Q: The target is o-succinylbenzoate synthase from Ktedonobacterales, with this sequence: MPVVHALRWDAYRIPLPASFTSAHEELATRQGFILTLQTSEEDIIGLGECAPLPKFSGGTIEDARASFQTLPPLIQGQSLTAALELVYQQVDALPTTVAYALETALLDALGHYYHCSLGTLLALPTLAEPLTSNMLETTRTGLREQVAINTVVGAQTIASAGVLALQAVTNGYTSIKLKVGADIHQAQDLVAAVRATIGPGPQLRLDANEAWTFEQARTILTACEPYNIQYVEQPLARTDLPGMAALRRLTSIPIAADEVLSDLASARLILEAEAADILVIKPQLAGGLRNAQQIIQQATAAGIQCVITSTIESGIGVASALHLAAASPEIQLACGLATLPMLADDLIIENLPIHQGCMTVPTAPGLGVHLDQTALTRYT

The starting minibinder is: DEEDEERDEEAIERLIRLLIAMMKHGGSEEEIEEVIRAFIRMNRGRGFRRRRLQRIAREILRLLRELR

This is the structural model for those sequences.
Amino acid sequence: MPVVHALRWDAYRIPLPASFTSAHEELATRQGFILTLQTSEEDIIGLGECAPLPKFSGGTIEDARASFQTLPPLIQGQSLTAALELVYQQVDALPTTVAYALETALLDALGHYYHCSLGTLLALPTLAEPLTSNMLETTRTGLREQVAINTVVGAQTIASAGVLALQAVTNGYTSIKLKVGADIHQAQDLVAAVRATIGPGPQLRLDANEAWTFEQARTILTACEPYNIQYVEQPLARTDLPGMAALRRLTSIPIAADEVLSDLASARLILEAEAADILVIKPQLAGGLRNAQQIIQQATAAGIQCVITSTIESGIGVASALHLAAASPEIQLACGLATLPMLADDLIIENLPIHQGCMTVPTAPGLGVHLDQTALTRYT
Amino acid sequence: DEEDEERDEEAIERLIRLLIAMMKHGGSEEEIEEVIRAFIRMNRGRGFRRRRLQRIAREILRLLRELR
């Protein structure tokens, strides 16, 4: 078993195209860190990504930098599995974005050691014992090779949203997420037009991003009943779990928790309040892949579905979330992983292409992707 | 083949439904023409069936101009 030799971190700043910045607050660049974990075996390296997003949980860029300055002594000299256990024991004491980055890097390195994908490691019941070739092969053959992906339509006129919806179905997407705003009359017209345009077959999701009062939500969701809406994301403010629960009882349209969900503690609160039919899981906010798996398990035990989405990471973070989705048979709905085009460039050599609404899961060891050092240097 | 023809028919139907929705909500002639041009661009440079979609979309545009 390799031991942790060193941990490096490289800051990055990648432009967001102007067409996307107007939809996502005033964010002109995406910032984060790429972790490179070096082991006692020179050819075994692990990659992780820490990409805090403003106004989300998981700590700040400054919190992450401070953590990286103090973490190497804690894990240096530890075996990969011992270091991973230390990260799990410290998850409540670390910024969740940092915990996710460390976990991903350790699992990437461990996948290289065992010559298996990160998804294979996630699908195993335990990593505590030496893994046999038979366990690895049996687990690998049960994994999903492709993950269904939703596309996002953020345009707010019937013409522009309609064109994007046409493009999506032409490109083979079977799941479309339509952003809707506080003007519920405009939102109703937009939903009707998009559903009419795409026809009855494709799944149509709404994302309100906390925009509605309870009465507005009740009104528009009642009006949208004829359009076979798969679910609406976060119709009310994240602080209003009782309103979410009441809305869920009043409407036939399923309610998804997004902004209110971050980690396992918040997931338990949502489940206890009976406030959602779907949990929208961001592994980086959850504190890592294992924590996301625990959220999935607890939601499934309560009869609640889950989807995996990114927090607008580069290809390393997206690949990590993609492996989680592939390794999670409970995830039956399309995931929100079509976020790489929002960045002006990526930090990996591979493409993670979407073909016919699906993203192919890398099969090479670990993450199955390689750092583009030229790109990283360009965006440092 | 039969799958391609069904896909082409669905594409045209979707375009028509979008145009109907735009007209119901006061869509301008300029907006309608731009949607049709966007549909033509989506199908540019693709075998015989994509050229058929482009021809149908251009005919729709011509007919809409005549109704004015």

A: Every structure and binding effect described here is predicted by computation, not measured.

Q: What happens when the binder changes arginine 17 to lysine, glutamate 31 to leucine and alanine 38 to methionine?

A: Predicted affinity decreases sharply. In the parent, the best design so far, Arg17 on helix 1 hydrogen-bonds to the target's backbone at Ala196 and Thr197. On helix 2, Glu31 grazes target Ala159 and Ala38 rests against target Val163. The candidate cannot be placed reliably on the target. Lysine may miss those backbone bonds, or methionine may crowd Val163, but no edit is isolated.

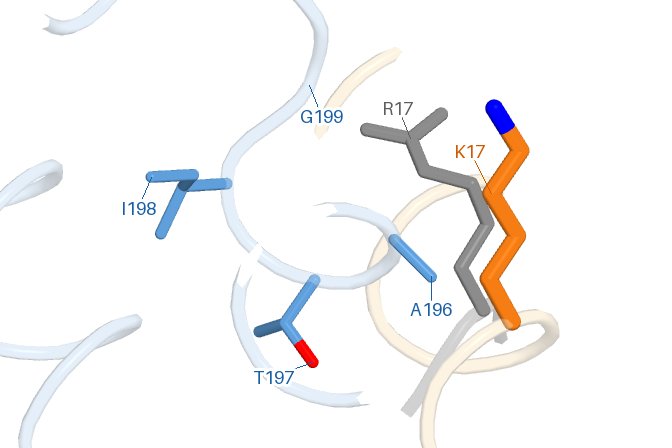
Arginine 17 to lysine near target Ala196, Thr197, Ile198 and Gly199, with the old side chain gray, the new one orange and target residues blue. Throughout, dashed lines are the polar contacts of just the one model drawn; a bond that most other predictions lack is treated as absent in the text.

Q: What about leucine 15 to asparagine with methionine 42 to isoleucine?

A: The calculation strongly disfavors the pair. The binder's Leu15, on helix 1, only brushes target Leu166, while Met42, on helix 2, lies against target Val163, Leu166 and Gln167. No dependable complex emerges to show the new contacts. Polar asparagine may sit poorly beside that hydrophobic patch, though either edit could be responsible.

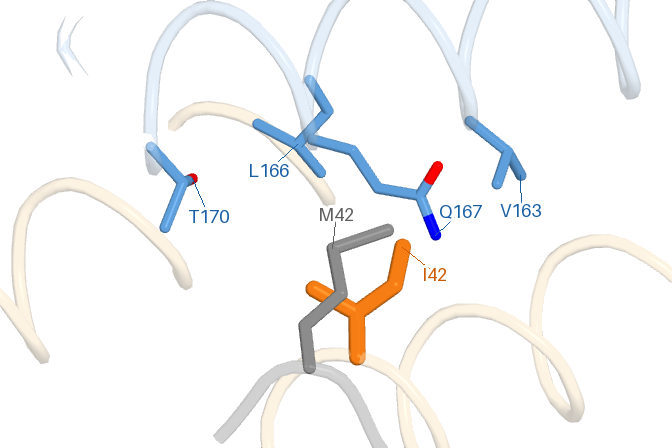
Methionine 42 to isoleucine beside target Val163, Leu166, Gln167 and Thr170.

Q: And leucine 18 to asparagine, alanine 21 to tyrosine and valine 35 to alanine?

A: This candidate is heavily disfavored. The parent's Leu18 nestles among target Ile158, Gly162, Leu166 and Thr197, its Ala21 meets target Ala193, and its Val35 covers target Ala159 and Val163. The candidate's placement is uncertain. Plausibly, asparagine removes central hydrophobic contact, tyrosine needs too much room, or both.

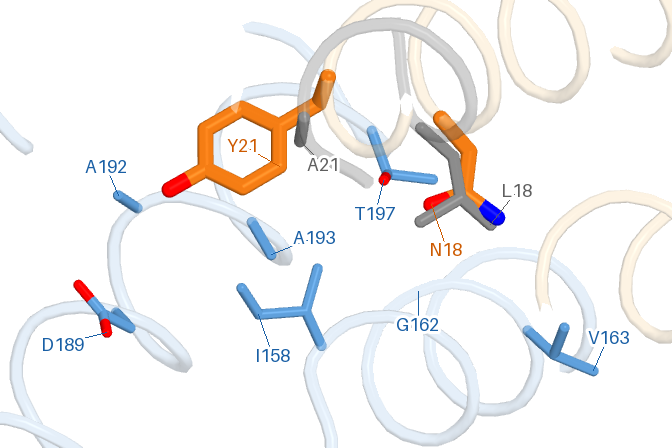
Leucine 18 to asparagine and alanine 21 to tyrosine, with target residues including Ile158, Gly162, Ala193 and Thr197.

Q: How does glycine 27 to tyrosine fare with methionine 42 to isoleucine?

A: Predicted affinity increases, and this becomes the parent. The binder's Gly27, in a loop, had no lasting target contact. Tyr27 lies against target Ile158 and Ala159 and hydrogen-bonds to the Ile158 backbone. Ile42 gives up target Val163 and Leu166, keeps Gln167 and reaches Thr170, whose backbone gains a hydrogen bond from binder Arg46. The tyrosine's added surface is an appealing explanation, but neither edit is tested alone. Since Ile42 is acceptable here, Asn15 looks the likelier cause of the earlier loss.

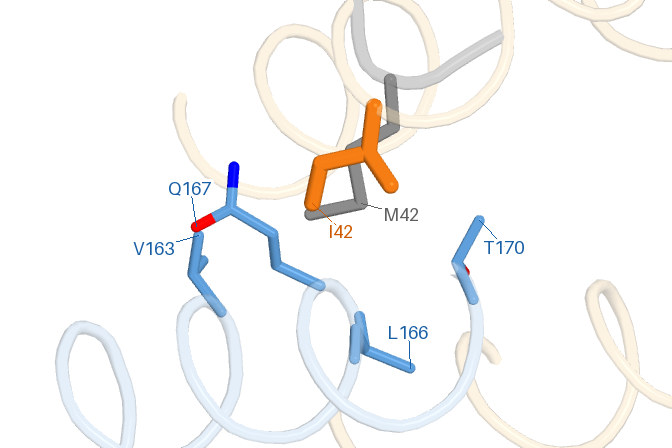
Methionine 42 to isoleucine, shown with target Val163, Leu166, Gln167 and Thr170.

Q: What follows from alanine 21 to valine, isoleucine 32 to leucine and arginine 46 to isoleucine?

A: Predicted affinity is essentially unchanged, so the parent stays. The binder's Val21 still meets target Ala193, and its position 32 stays clear of the target. Ile46 touches target Thr170 but cannot make arginine's hydrogen bond. Binder Leu18, His25 and Val35 also lose contact with target Ile158, Asp189 and Ala159, respectively. These losses do not explain the level result, though it suggests the Arg46 bond is dispensable.

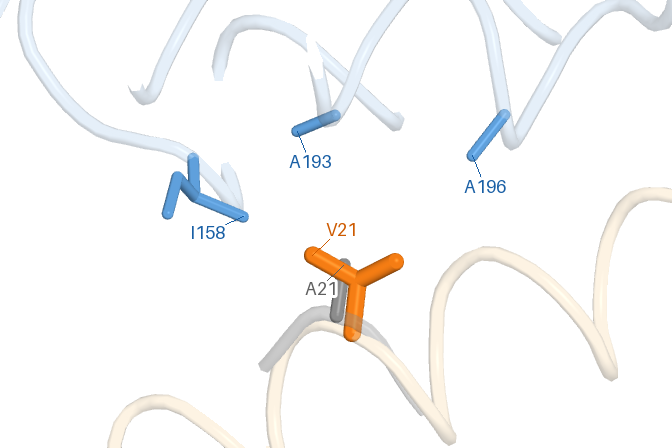
Alanine 21 to valine near target Ile158, Ala193 and Ala196.

Q: Suppose the edits are methionine 22 to tryptophan, histidine 25 to asparagine and arginine 46 to aspartate?

A: A large decrease in affinity is predicted. On the parent's helix 1, Met22 touches target Ala159, and His25 leans on target Ile158 and hydrogen-bonds to Asp189. The binder's Arg46 bonds to the target backbone at Thr170. The candidate has no trustworthy bound arrangement. Tryptophan may be too bulky, asparagine offers less surface than histidine, and aspartate reverses a charge, so blame cannot be assigned.

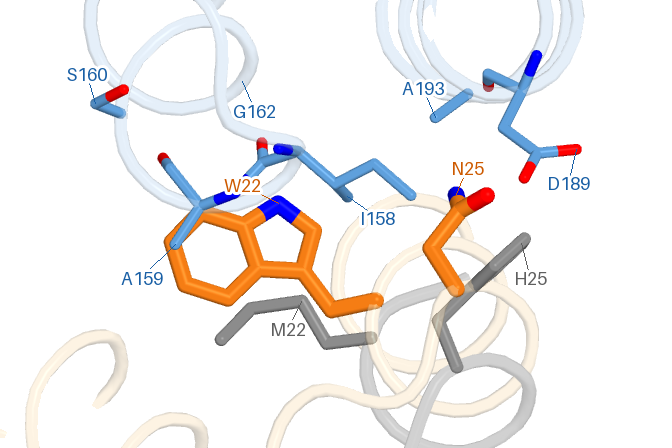
Methionine 22 to tryptophan and histidine 25 to asparagine, overlaid on the parent's pose, with target residues including Ile158, Ala159 and Asp189.

Q: What about leucine 15 to alanine, valine 35 to threonine and asparagine 43 to leucine?

A: The calculation favors this candidate, and all three edits carry forward into the new parent. The binder's Ala15 and Leu43 only skim target Leu166 and Thr170, respectively, as their predecessors did. Thr35 touches target Ala159 and Val163 more lightly than valine. The gains appear elsewhere: binder Leu18 reaches target Val163, Phe39 reaches Leu166, and Arg46 reaches Asn171. Smaller or more helix-friendly side chains may let the binder settle differently, but the credit belongs to the set.

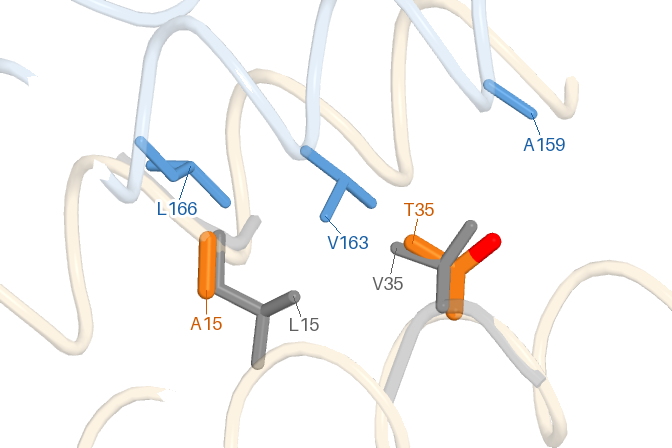
Valine 35 to threonine and leucine 15 to alanine beside target Ala159, Val163 and Leu166.

Q: And phenylalanine 39 to tyrosine with leucine 43 to glutamine?

A: Predicted affinity decreases steeply. On the parent's helix 2, Phe39 presses against target Leu166 and Leu43 grazes target Thr170. The candidate's position is unresolved. Both edits add polarity, and burying tyrosine's hydroxyl without a partner could be costly.

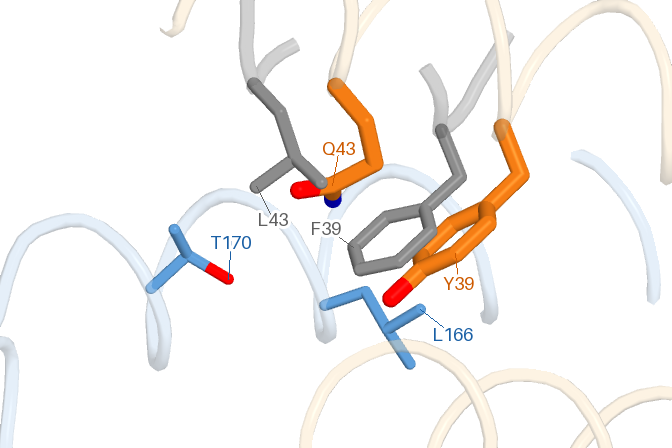
Phenylalanine 39 to tyrosine and leucine 43 to glutamine near target Leu166 and Thr170.

Q: What do arginine 7 to lysine and isoleucine 16 to methionine do?

A: The calculation has no real preference, and the parent is kept. Neither of these helix 1 positions holds a steady target contact before or after, which probably explains why conservative edits are tolerated.

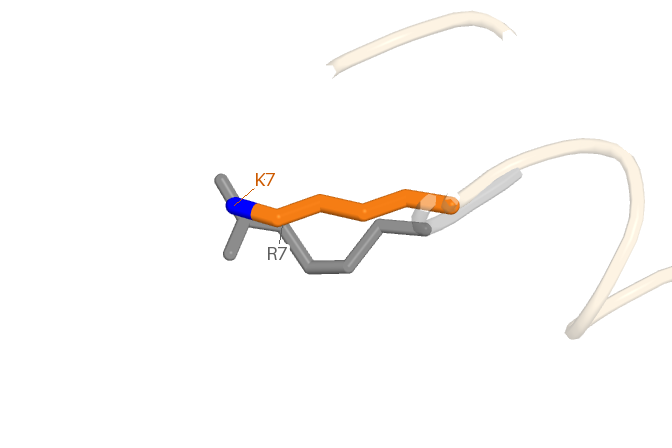
Arginine 7 to lysine, with no target residue close enough to be drawn.

Q: How about arginine 14 to glycine, isoleucine 16 to methionine and glycine 45 to aspartate?

A: They are strongly disfavored. The parent's Arg14 stretches across target Leu166, Val169 and Thr197 and hydrogen-bonds to the Ile198 backbone. Gly14 keeps only faint contact with Leu166 and Thr197. Binder positions 16 and 45 remain off the interface. The binder also loses a hydrogen bond from Tyr27 to the target's Ala159 backbone, and the contact of Ile42 with target Thr170. With Met16 already tolerated, Gly14 is the main suspect, although Asp45 is not cleared.

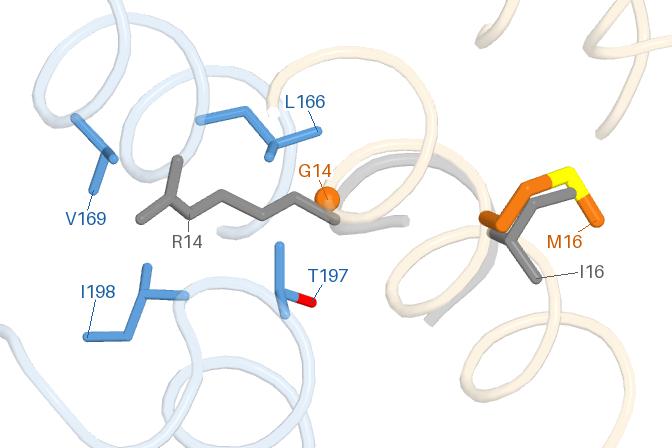
Arginine 14 to glycine and isoleucine 16 to methionine, with target Leu166, Val169, Thr197 and Ile198.

Q: What comes of arginine 17 to alanine with leucine 18 to tyrosine?

A: Predicted affinity decreases greatly. Alanine cannot make the bonds from binder Arg17 to the target backbone at Ala196 and Thr197. Tyrosine may overfill the space Leu18 occupies over target Gly162, between Ile158, Val163, Leu166 and Thr197. With no reliable complex for the candidate, both explanations remain inferences.

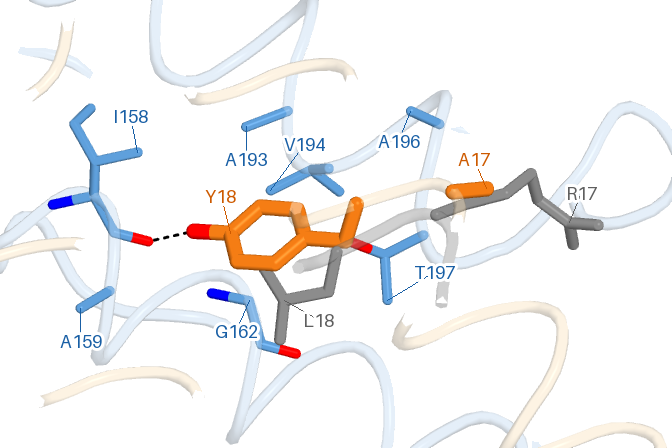
Leucine 18 to tyrosine and arginine 17 to alanine, with target residues including Ile158, Gly162, Ala196 and Thr197.

Q: And arginine 7 to lysine, arginine 14 to glycine and isoleucine 20 to arginine?

A: The calculation disfavors this candidate by a wide margin. The binder's Lys7 just grazes target Gln356, and its position 20 stays off the interface. Gly14 again forfeits the Ile198 bond and most of arginine's contact. The same Tyr27 and Ile42 interactions disappear, and binder Leu18 leaves target Leu166. The repetition points toward losing Arg14, perhaps compounded by glycine loosening the helix.

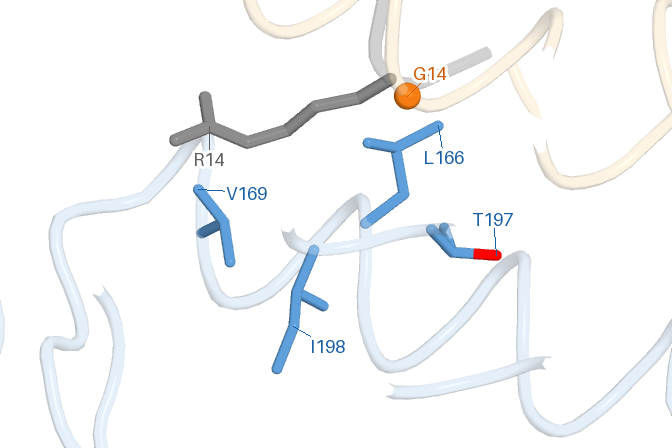
Arginine 14 to glycine beside target Leu166, Val169, Thr197 and Ile198.

Q: What happens with alanine 21 to valine, phenylalanine 39 to leucine and isoleucine 60 to valine?

A: Predicted affinity decreases, though more moderately. The binder's Val21 and Leu39 still meet target Ala193 and Leu166, respectively, and position 60, on helix 3, stays away from the target. Binder Arg14 adds contact with target Ile198, but Leu18 loses Leu166 and Arg46 loses Asn171. Val21 was tolerated in an earlier combination, so the smaller side chains at 39 or 60 may support the interface less well.

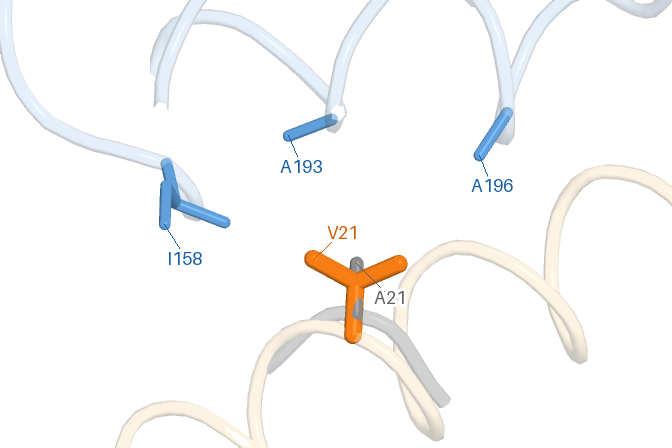
Alanine 21 to valine, shown with target Ile158, Ala193 and Ala196.

Q: What about alanine 38 to methionine with isoleucine 42 to glutamine?

A: This pair is strongly disfavored. The binder's Met38 touches target Val163 as alanine did, while Gln42 keeps target Gln167 but loses Thr170. Binder Arg14 gains contact with target Ile198, and Leu18 loses Leu166. Methionine may wedge the helices apart, consistent with its earlier appearance, or glutamine may be too polar here.

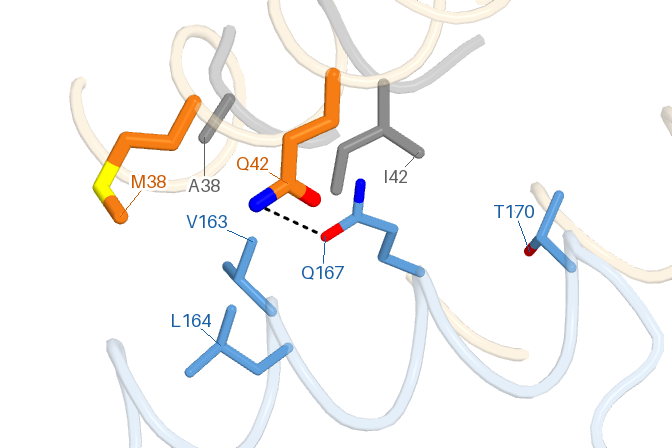
Isoleucine 42 to glutamine and alanine 38 to methionine near target Val163, Leu164, Gln167 and Thr170.

Q: Which design is best overall?

A: The one carrying Ala15, Tyr27, Thr35, Ile42 and Leu43. Its interface is confidently modelled, and its predicted affinity is far higher than the starting design's. Its sequence is: DEEDEERDEEAIERAIRLLIAMMKHGYSEEEIEETIRAFIRILRGRGFRRRRLQRIAREILRLLRELR

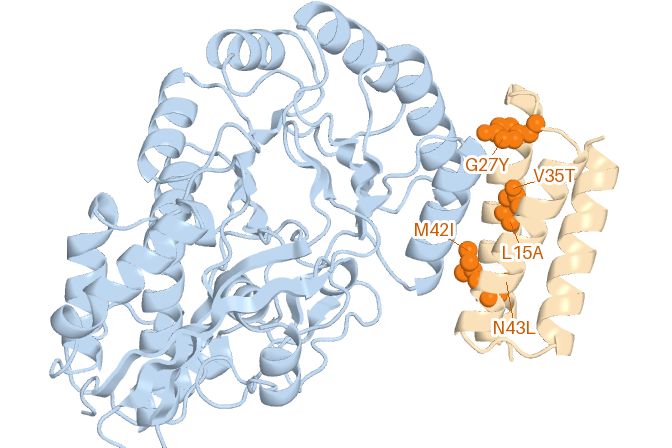
The final complex, with the target pale blue, the binder pale orange and side chains that differ from the start as orange spheres.

Q: What does this target want from a binder?

A: The predictions favor hydrophobic cover for the target helix running from Ile158 to Asn171. On the binder, that means leucine at 18 over target Gly162, phenylalanine at 39 against Leu166, isoleucine at 42 by Gln167 and Thr170, and small alanine at 38 facing Val163. Binder position 21 suits alanine, or possibly valine, opposite target Ala193.

Around that center, they favor arginines at binder positions 14 and 17 that reach the target backbone from Ala196 to Ile198. They also favor Tyr27 contacting and hydrogen-bonding to target Ile158 and Ala159, with the binder's Met22 and His25 retained nearby. Binder Arg46 appears more replaceable.

The calculation disfavors candidates that shorten the arginines at 14 or 17, add polarity at 18, 39 or 42, or add much bulk at 18, 21, 22 or 38. Because every edit comes in combination, these preferences for individual positions remain inferences.